# Minibinder substitutions against a DUF4145 domain-containing protein

The target is a DUF4145 domain-containing protein from Streptomyces.

Target sequence: MTIGTTGNPAGGDDEQVRRLAAGSSNFGHLIGHEPLLVTLGCAAESYVHTDPHAAMVKARLFGEIMAKHLVTLVNVTVPGARQVDRINALTRAGVLVPQVGAWFEGIRTTGNRAVHEYYANVRAALQAVEACFRLGDWLHRSLDQTDTTHRVFLAPAPPSA

Starting binder: MSEEIEEYIDDGLDELNAELWYEIGDSGLPEEDQQEAARKTADAYDEFVEDAKEAKSEEELEEAKEKYREKLEEIREEVREKQRRRRRRR

This is the structural model for those sequences.
Amino acid sequence: MTIGTTGNPAGGDDEQVRRLAAGSSNFGHLIGHEPLLVTLGCAAESYVHTDPHAAMVKARLFGEIMAKHLVTLVNVTVPGARQVDRINALTRAGVLVPQVGAWFEGIRTTGNRAVHEYYANVRAALQAVEACFRLGDWLHRSLDQTDTTHRVFLAPAPPSA
Amino acid sequence: MSEEIEEYIDDGLDELNAELWYEIGDSGLPEEDQQEAARKTADAYDEFVEDAKEAKSEEELEEAKEKYREKLEEIREEVREKQRRRRRRR
């Protein structure tokens, strides 16, 4: 009876995600929880300066995947298919404190603006990626209570001048 | 069903909802007060969803949106009033 900790060394997708995780202080620690969060978080932070619209879109996907993951983990019934339905259900179930709810809602709203208006703003993209970092840190601390590391958001650097 | 609701909510209501969540989370109020405000915010959304499902005209949908906006503003004012009481000095 294996507790599912044995890695699969032959997977190409697994190798790519491990490389992303190794290179990301903001998101790498999420690999043990949901590897897709590593992929999306790293994509979002890589785009902040070169394509802030894409960064905000990736951040929105990060929030959606995390909320879906939480809904499954805690087995909460969600009455609708929208992100706001997931956030409200998780809040009523006591899974989210309001600060965490705010991070989710900020990411959703910023991403919606990016899609609806093709809004591209580096500062907004940075804020969205930082919210993703804070959600990830919160998730990791919630699921691995023995990890006391104090993580600090490392804002992606602008391209060198 | 959920897709119908997305069609009815506009960016202004989405932004108000998100701003309220941030204000609750950054309020400095006791956790119990913050959770109550968050539940009220979720309840306002659910009531809007029910009102929007019942709407049979554009006028009724706009009335549902205005009612939702008013509830969000009411919650915001309740949070601000509690903040003022905690900061007030004689």
């Amino acid at each position: 009876m294996t507790i599912g900790t044995t890695g699969n060394p032959a997977g190409g997708d697994d190798e790519q995600v491990r490389r992303l995780a190794a290179g990301s202080s903001n998101f790498g620690h999420l690999i043990g929880h949901e590897p897709l969060l590593v992929t999306l978080g790293c994509a979002a932070e890589s785009y902040v300066h070169t394509d802030p619209h894409a960064a905000m879109v990736k951040a929105r996907l990060f929030g959606e995947i995390m909320a879906k993951h939480l809904v499954t983990l805690v087995n909460v019934t969600v009455p609708g298919a929208r992100q706001v339905d997931r956030i409200n259900a998780l809040t009523r179930a006591g899974v989210l404190v309001p600060q965490v709810g705010a991070w989710f809602e900020g990411i959703r709203t910023t991403g919606n603006r990016a899609v609806h208006e093709y809004y591209a703003n580096v500062r907004a993209a940075l804020q969205a990626v930082e919210a993703c970092f804070r959600l990830g840190d919160w998730l990791h601390r919630s699921l691995d209570q023995t990890d006391t590391t104090h993580r600090v958001f490392l804002a992606p650097a602008p391209p060198s001048a | 069903m959920s897709e119908e609701i997305e069609e009815y909510i506009d960016d202004g209501l989405d932004e108000l909802n998100a701003e309220l969540w941030y204000e609750i989370g950054d309020s400095g109020l006791p956790e119990e007060d913050q959770q109550e405000a968050a539940r009220k915010t979720a309840d306002a959304y659910d009531e809007f969803v029910e009102d929007a499902k019942e709407a049979k005209s554009e006028e009724e949908l706009e009335e549902a949106k205005e009612k939702y906006r008013e509830k969000l503003e009411e919650i915001r004012e309740e949070v601000r009033e509690k903040q003022r009481r905690r900061r007030r000095r004689r």

All structures and binding outcomes here are computed predictions, and none comes from an experiment.

## The surface around target T91 and R92

Binder A42, in helix 2, packs against target N88 and forms a backbone hydrogen bond with target R92. Consider A42P, which is predicted to leave binding about the same. Proline keeps both interactions and also packs on target T91 and R92, to no evident benefit. The starting binder remains the working design.

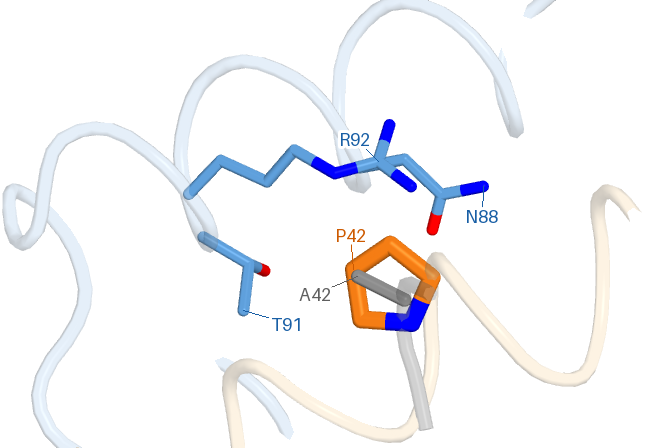
A42P beside target N88, T91 and R92, with the old side chain in gray, the new one in orange and target residues in blue. In every panel, a dashed line is a polar contact in that particular model; the text counts only contacts that most of the models share.

W21L replaces a helix 1 tryptophan that lies across target I87, T91, P98, G101, A102 and E105. The variant is a far weaker predicted hit than the working design and has no reliable bound pose. Leucine probably cannot cover the surface spanned by the broad indole ring.

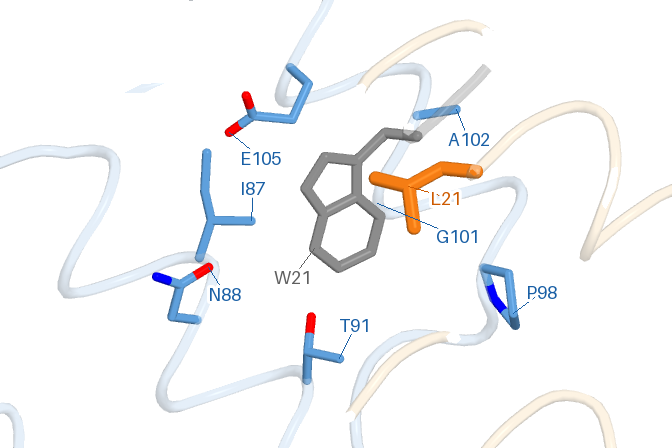
W21L with target I87, N88, T91, P98, G101, A102 and E105.

Binder D43, in helix 2, forms a salt bridge with target R92. If we introduce D43P, we see much looser predicted binding, and the binder cannot be placed with confidence. Loss of the negative charge is a likely cause, and proline may also strain the helix.

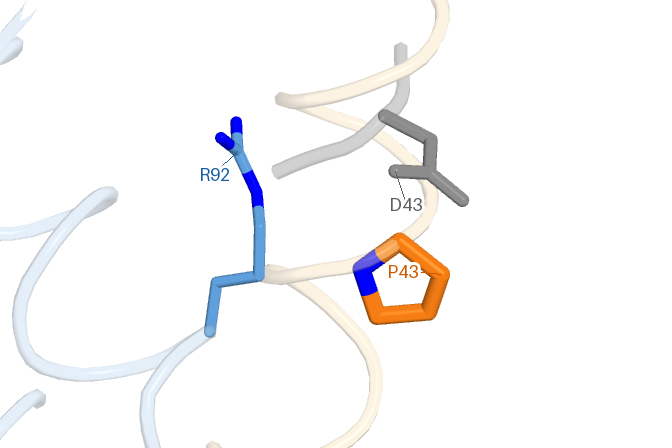
D43P with target R92.

Consider A42I, another replacement for the alanine against target N88 and R92, which is predicted to improve binding. Isoleucine packs on target N88, T91 and R92, though the backbone hydrogen bond is gone. Proline reached the same residues without a gain, so the benefit may lie in the shape of the fit. A42I enters the working design.

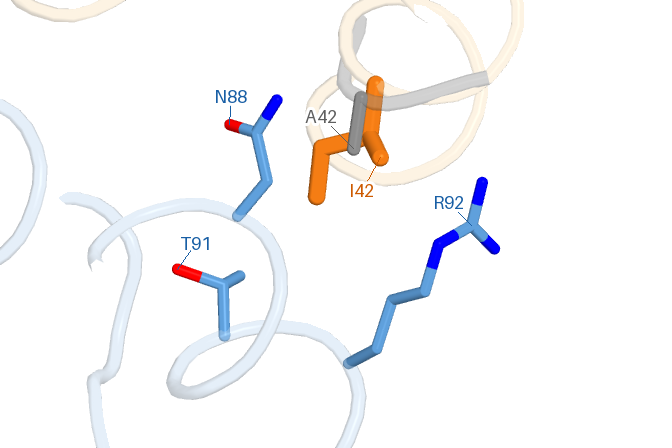
A42I with target N88, T91 and R92.

## Target P98 and the helix 2 face

I24V shortens a helix 1 side chain that packs on target P98. This binder is a weaker predicted hit than the working design. Valine only grazes the proline, and although binder Q34 and A38 now pack there, binder Y22 loses contact with target W103. Poorer nonpolar packing may account for the decline.

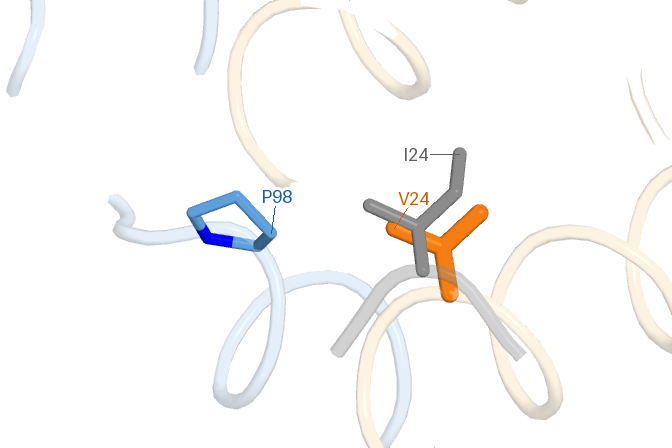
I24V with target P98.

Binder I42 rests on target N88, T91 and R92. If we introduce I42L, modelled binding becomes much looser, with no dependable pose. The two residues are isomers, which points to shape: leucine branches farther from the backbone and may not fit where alanine, proline and isoleucine do.

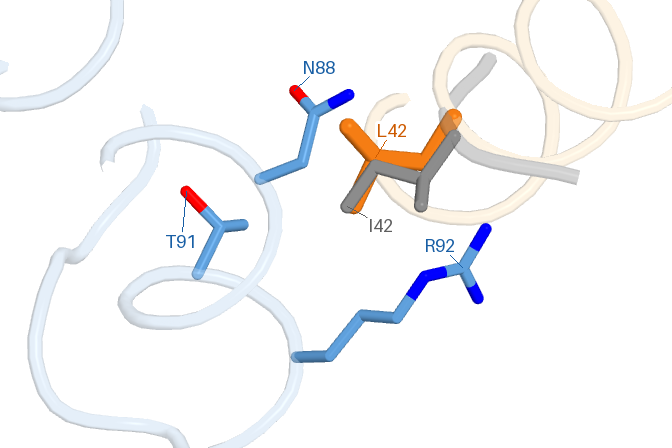
I42L with target N88, T91 and R92.

Binder Y45, in helix 2, hydrogen-bonds to target R82 and packs on target V84. Consider Y45L, which is predicted to worsen binding greatly. No convincing complex emerges. Leucine lacks both the flat ring and the hydroxyl, and either loss could be responsible.

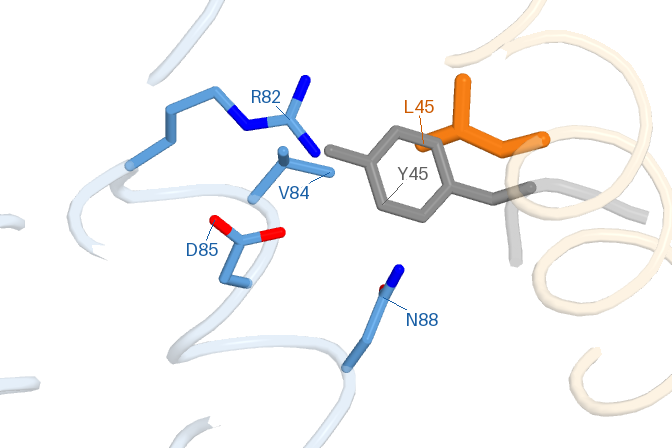
Y45L with target R82, V84, D85 and N88.

## Along helix 1

G25A adds a methyl group where the binder only brushes target P98 and Q99. The result is a stronger predicted hit than the working design. Alanine packs on target Q99, while binder I24 loses its packing on target P98. The methyl plausibly fills a small gap, and alanine also favors a helix more than glycine does. G25A is carried forward.

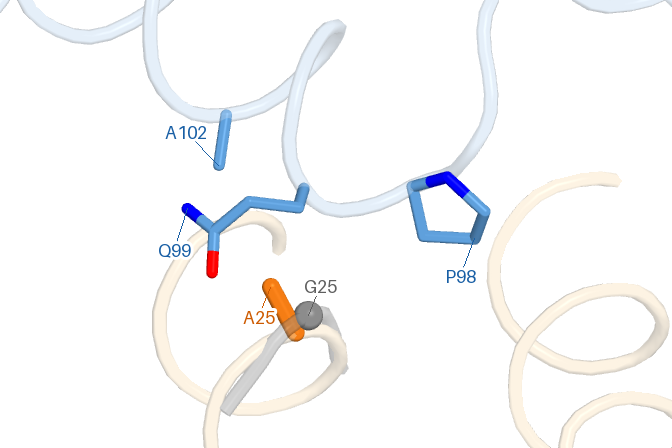
G25A with target P98, Q99 and A102.

Binder E15 forms a salt bridge with target R113. If we introduce E15M, we see looser predicted binding. Methionine packs on target N112 and R113 and binder Q34 gains contact with target P98, but binder D11 loses its hydrogen bond and packing with target H116. Nonpolar contact seems a poor exchange for a charge pair here.

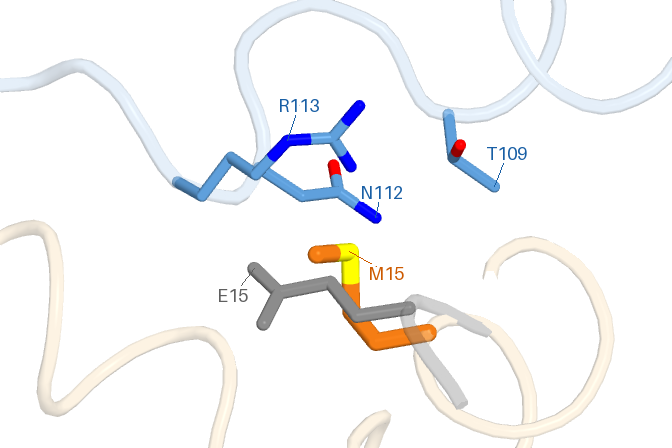
E15M with target T109, N112 and R113.

Consider A25V, at the alanine packed on target Q99, which is expected to worsen binding sharply. Valine touches target P98 and A102 as well as Q99. These added contacts may reflect crowding, with a branched side chain forced into a space suited to a methyl.

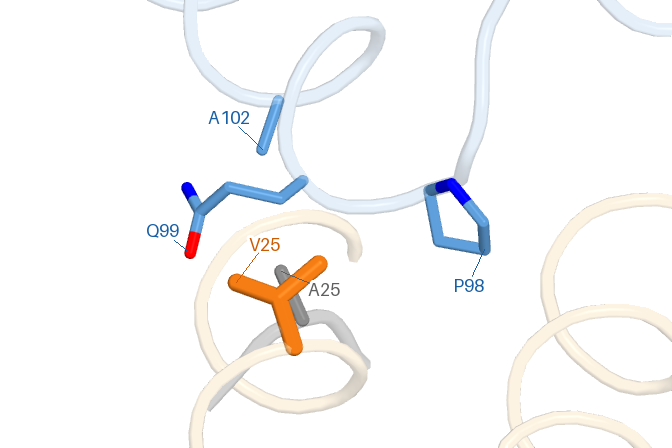
A25V with target P98, Q99 and A102.

Y8R changes a binder residue that has no lasting contact with the target. The variant is predicted to be a hit comparable to the working design. Arginine makes no stable contact either, which probably explains the indifference, although binder D11 stops packing on target H116. The substitution is not kept.

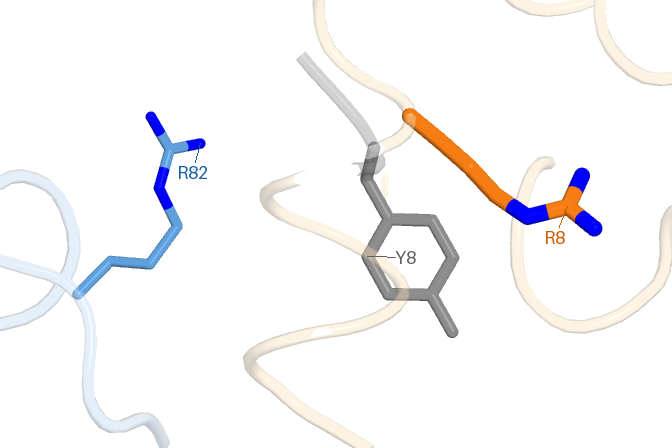
Y8R with target R82.

If we introduce A25H, again at the alanine against target Q99, computed binding is much looser. Histidine still packs on Q99, but binder D11 loses its interactions with target H116. Together with the valine result, this suggests little room beyond a methyl group.

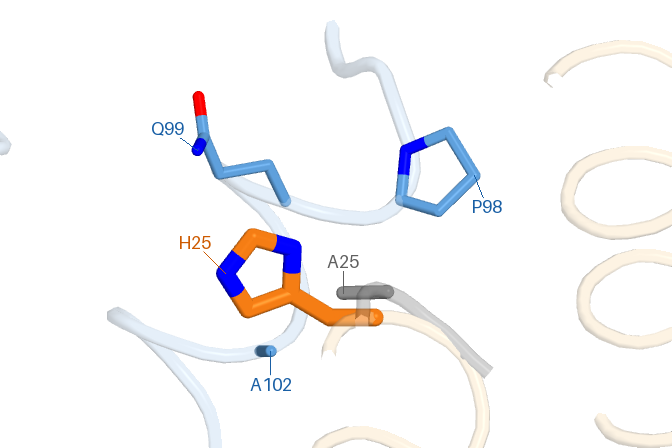
A25H with target P98, Q99 and A102.

Binder D14 forms a salt bridge with target R108 and a hydrogen bond with target N112. Consider D14S, which is predicted to worsen binding. Serine hardly reaches target R108 and T109, and binder D11 again parts from target H116. A short, neutral side chain apparently cannot stand in for the carboxylate.

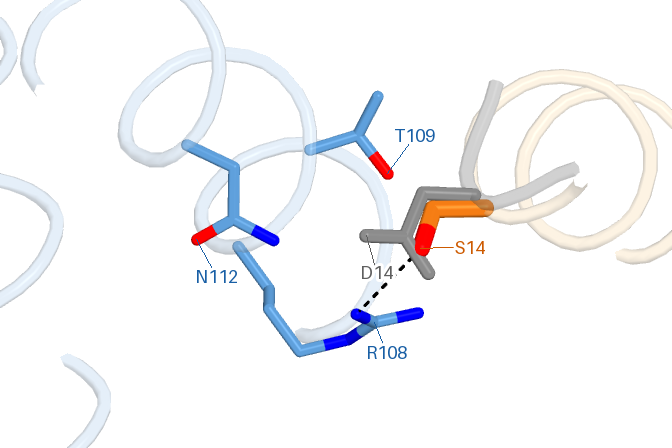
D14S with target R108, T109 and N112.

G12A alters a binder glycine with no persistent target contact. This binder is a stronger predicted hit than the working design. Alanine makes no steady contact either, but binder E6 and D10 gain salt bridges with target R82, and E6 adds a backbone hydrogen bond to it. Binder D11 releases target H116, and binder A18 releases target T109. The effect is probably indirect, through a steadier or repositioned helix 1, and the H116 contact appears dispensable. G12A joins the working design.

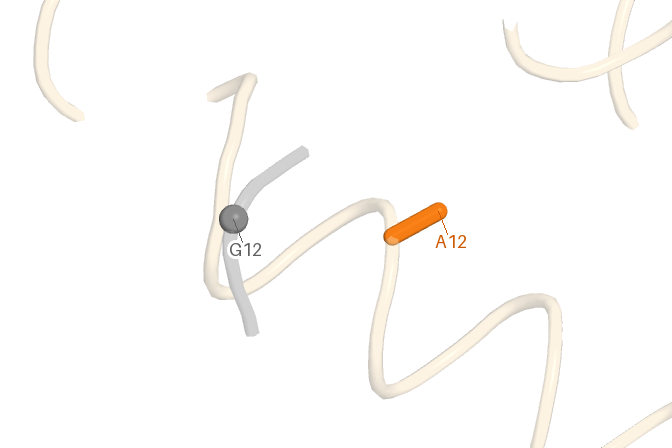
G12A, with the old binder laid onto the new pose and no target residue close enough to be drawn.

Binder D14 still pairs with target R108 and N112. If we introduce D14Y, we see much looser predicted binding. Tyrosine packs on target T109 and N112 without either polar interaction, and binder W21 loses contact with target P98. Both replacements at position 14 remove the charge, and the bulky ring may additionally shift the helix.

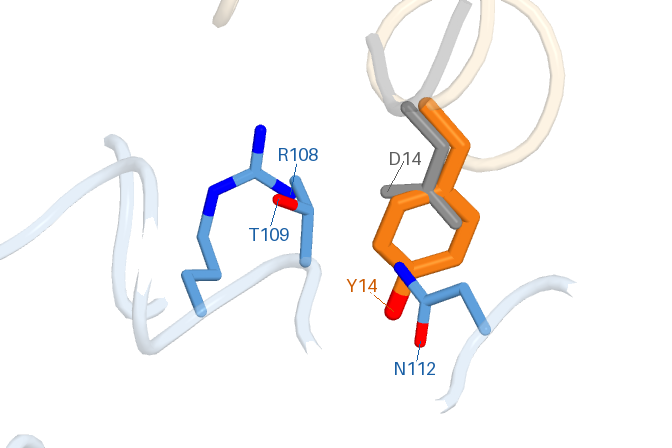
D14Y with target R108, T109 and N112.

## Contacts near target N88, R82 and R92

One trial combines I24V, T41S and I42A. Beforehand, binder I24 packs on target P98, binder T41 has no steady contact, and binder I42 packs on target N88, T91 and R92. Consider the three together, which are predicted to improve binding.

V24 only skims target P98, S41 makes no lasting contact, and A42 packs on target N88 and regains the backbone hydrogen bond to target R92. Binder Y45 gains packing on target D85, binder D46 comes close to the like charge of D85, and binder Y22 loses its hydrogen bond to the backbone of target A102. Smaller side chains may let helix 2 settle differently, but no single substitution can be credited. In earlier backgrounds, I24V alone was unfavorable and isoleucine outperformed alanine at position 42, so context appears to matter. All three are carried forward.

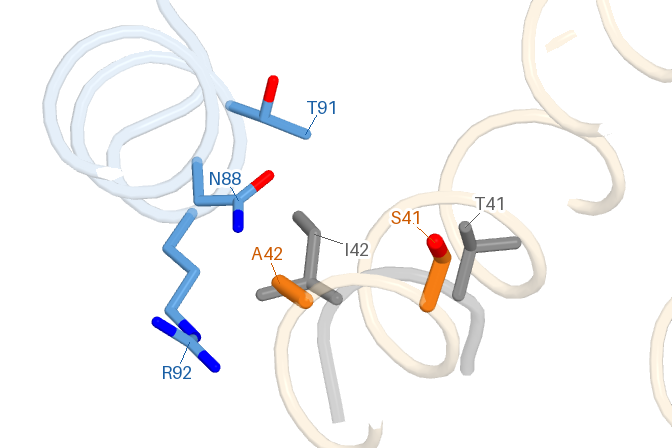
I42A and T41S with target N88, T91 and R92.

E6V replaces a helix 1 glutamate that holds target R82 through a salt bridge and a backbone hydrogen bond. The variant is a far weaker predicted hit than the working design, and its position on the target is unresolved. Valine cannot pair with arginine, so this end of the helix probably loses an anchor.

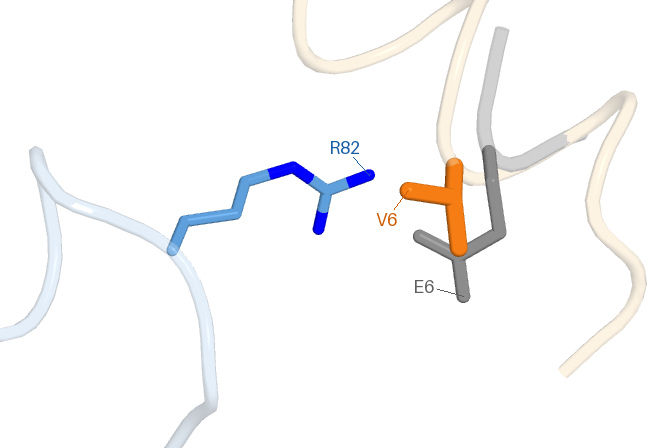
E6V with target R82, the variant laid onto the earlier design's pose.

Binder D43 retains its salt bridge with target R92. If we introduce D43L, modelled binding is much looser. Leucine finds no stable contact, and binder A42 loses its backbone hydrogen bond to R92. Since helix-friendly leucine fares badly, as proline did, the missing carboxylate is the likely common cause.

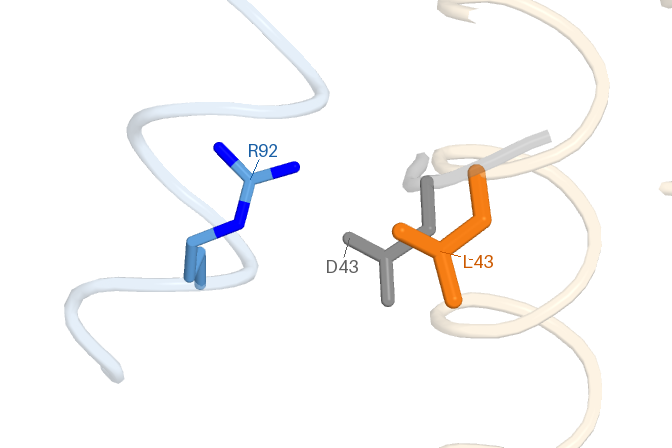
D43L with target R92.

## The resulting interface and the target's preferences

The best design overall comes from the combined trial. It differs from the start by G12A, I24V, G25A and T41S, with position 42 back at alanine. It is predicted to bind far better than the starting binder, and its interface is modelled with confidence.

Final binder: MSEEIEEYIDDALDELNAELWYEVADSGLPEEDQQEAARKSADAYDEFVEDAKEAKSEEELEEAKEKYREKLEEIREEVREKQRRRRRRR

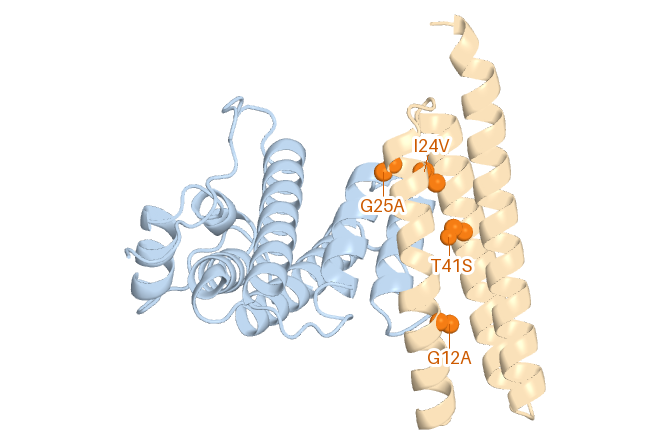
The whole final complex, with the target in pale blue, the binder in pale orange and side chains that differ from the start as orange spheres.

The predictions favor two aromatic binder residues: W21 across the target patch of I87, T91, P98, G101, A102 and E105, and Y45 against target V84 and D85. They also favor acidic side chains facing the target's arginines, with binder E6 and D10 at R82, binder D14 at R108, and binder D43 and D46 at R92. Of these, positions 6, 14 and 43 are supported by direct substitution, and glutamate is also preferred to methionine at position 15.

Fit appears to matter more than added contact. Alanine is favored at binder position 25, against target Q99, and over glycine at position 12, away from the target. Position 42 accepts alanine, isoleucine or proline, with the best choice seemingly dependent on other substitutions. The changes the predictions argue against are neutralizing the tested acidic residues, exchanging either aromatic for leucine, enlarging position 25 beyond alanine, and placing leucine at position 42.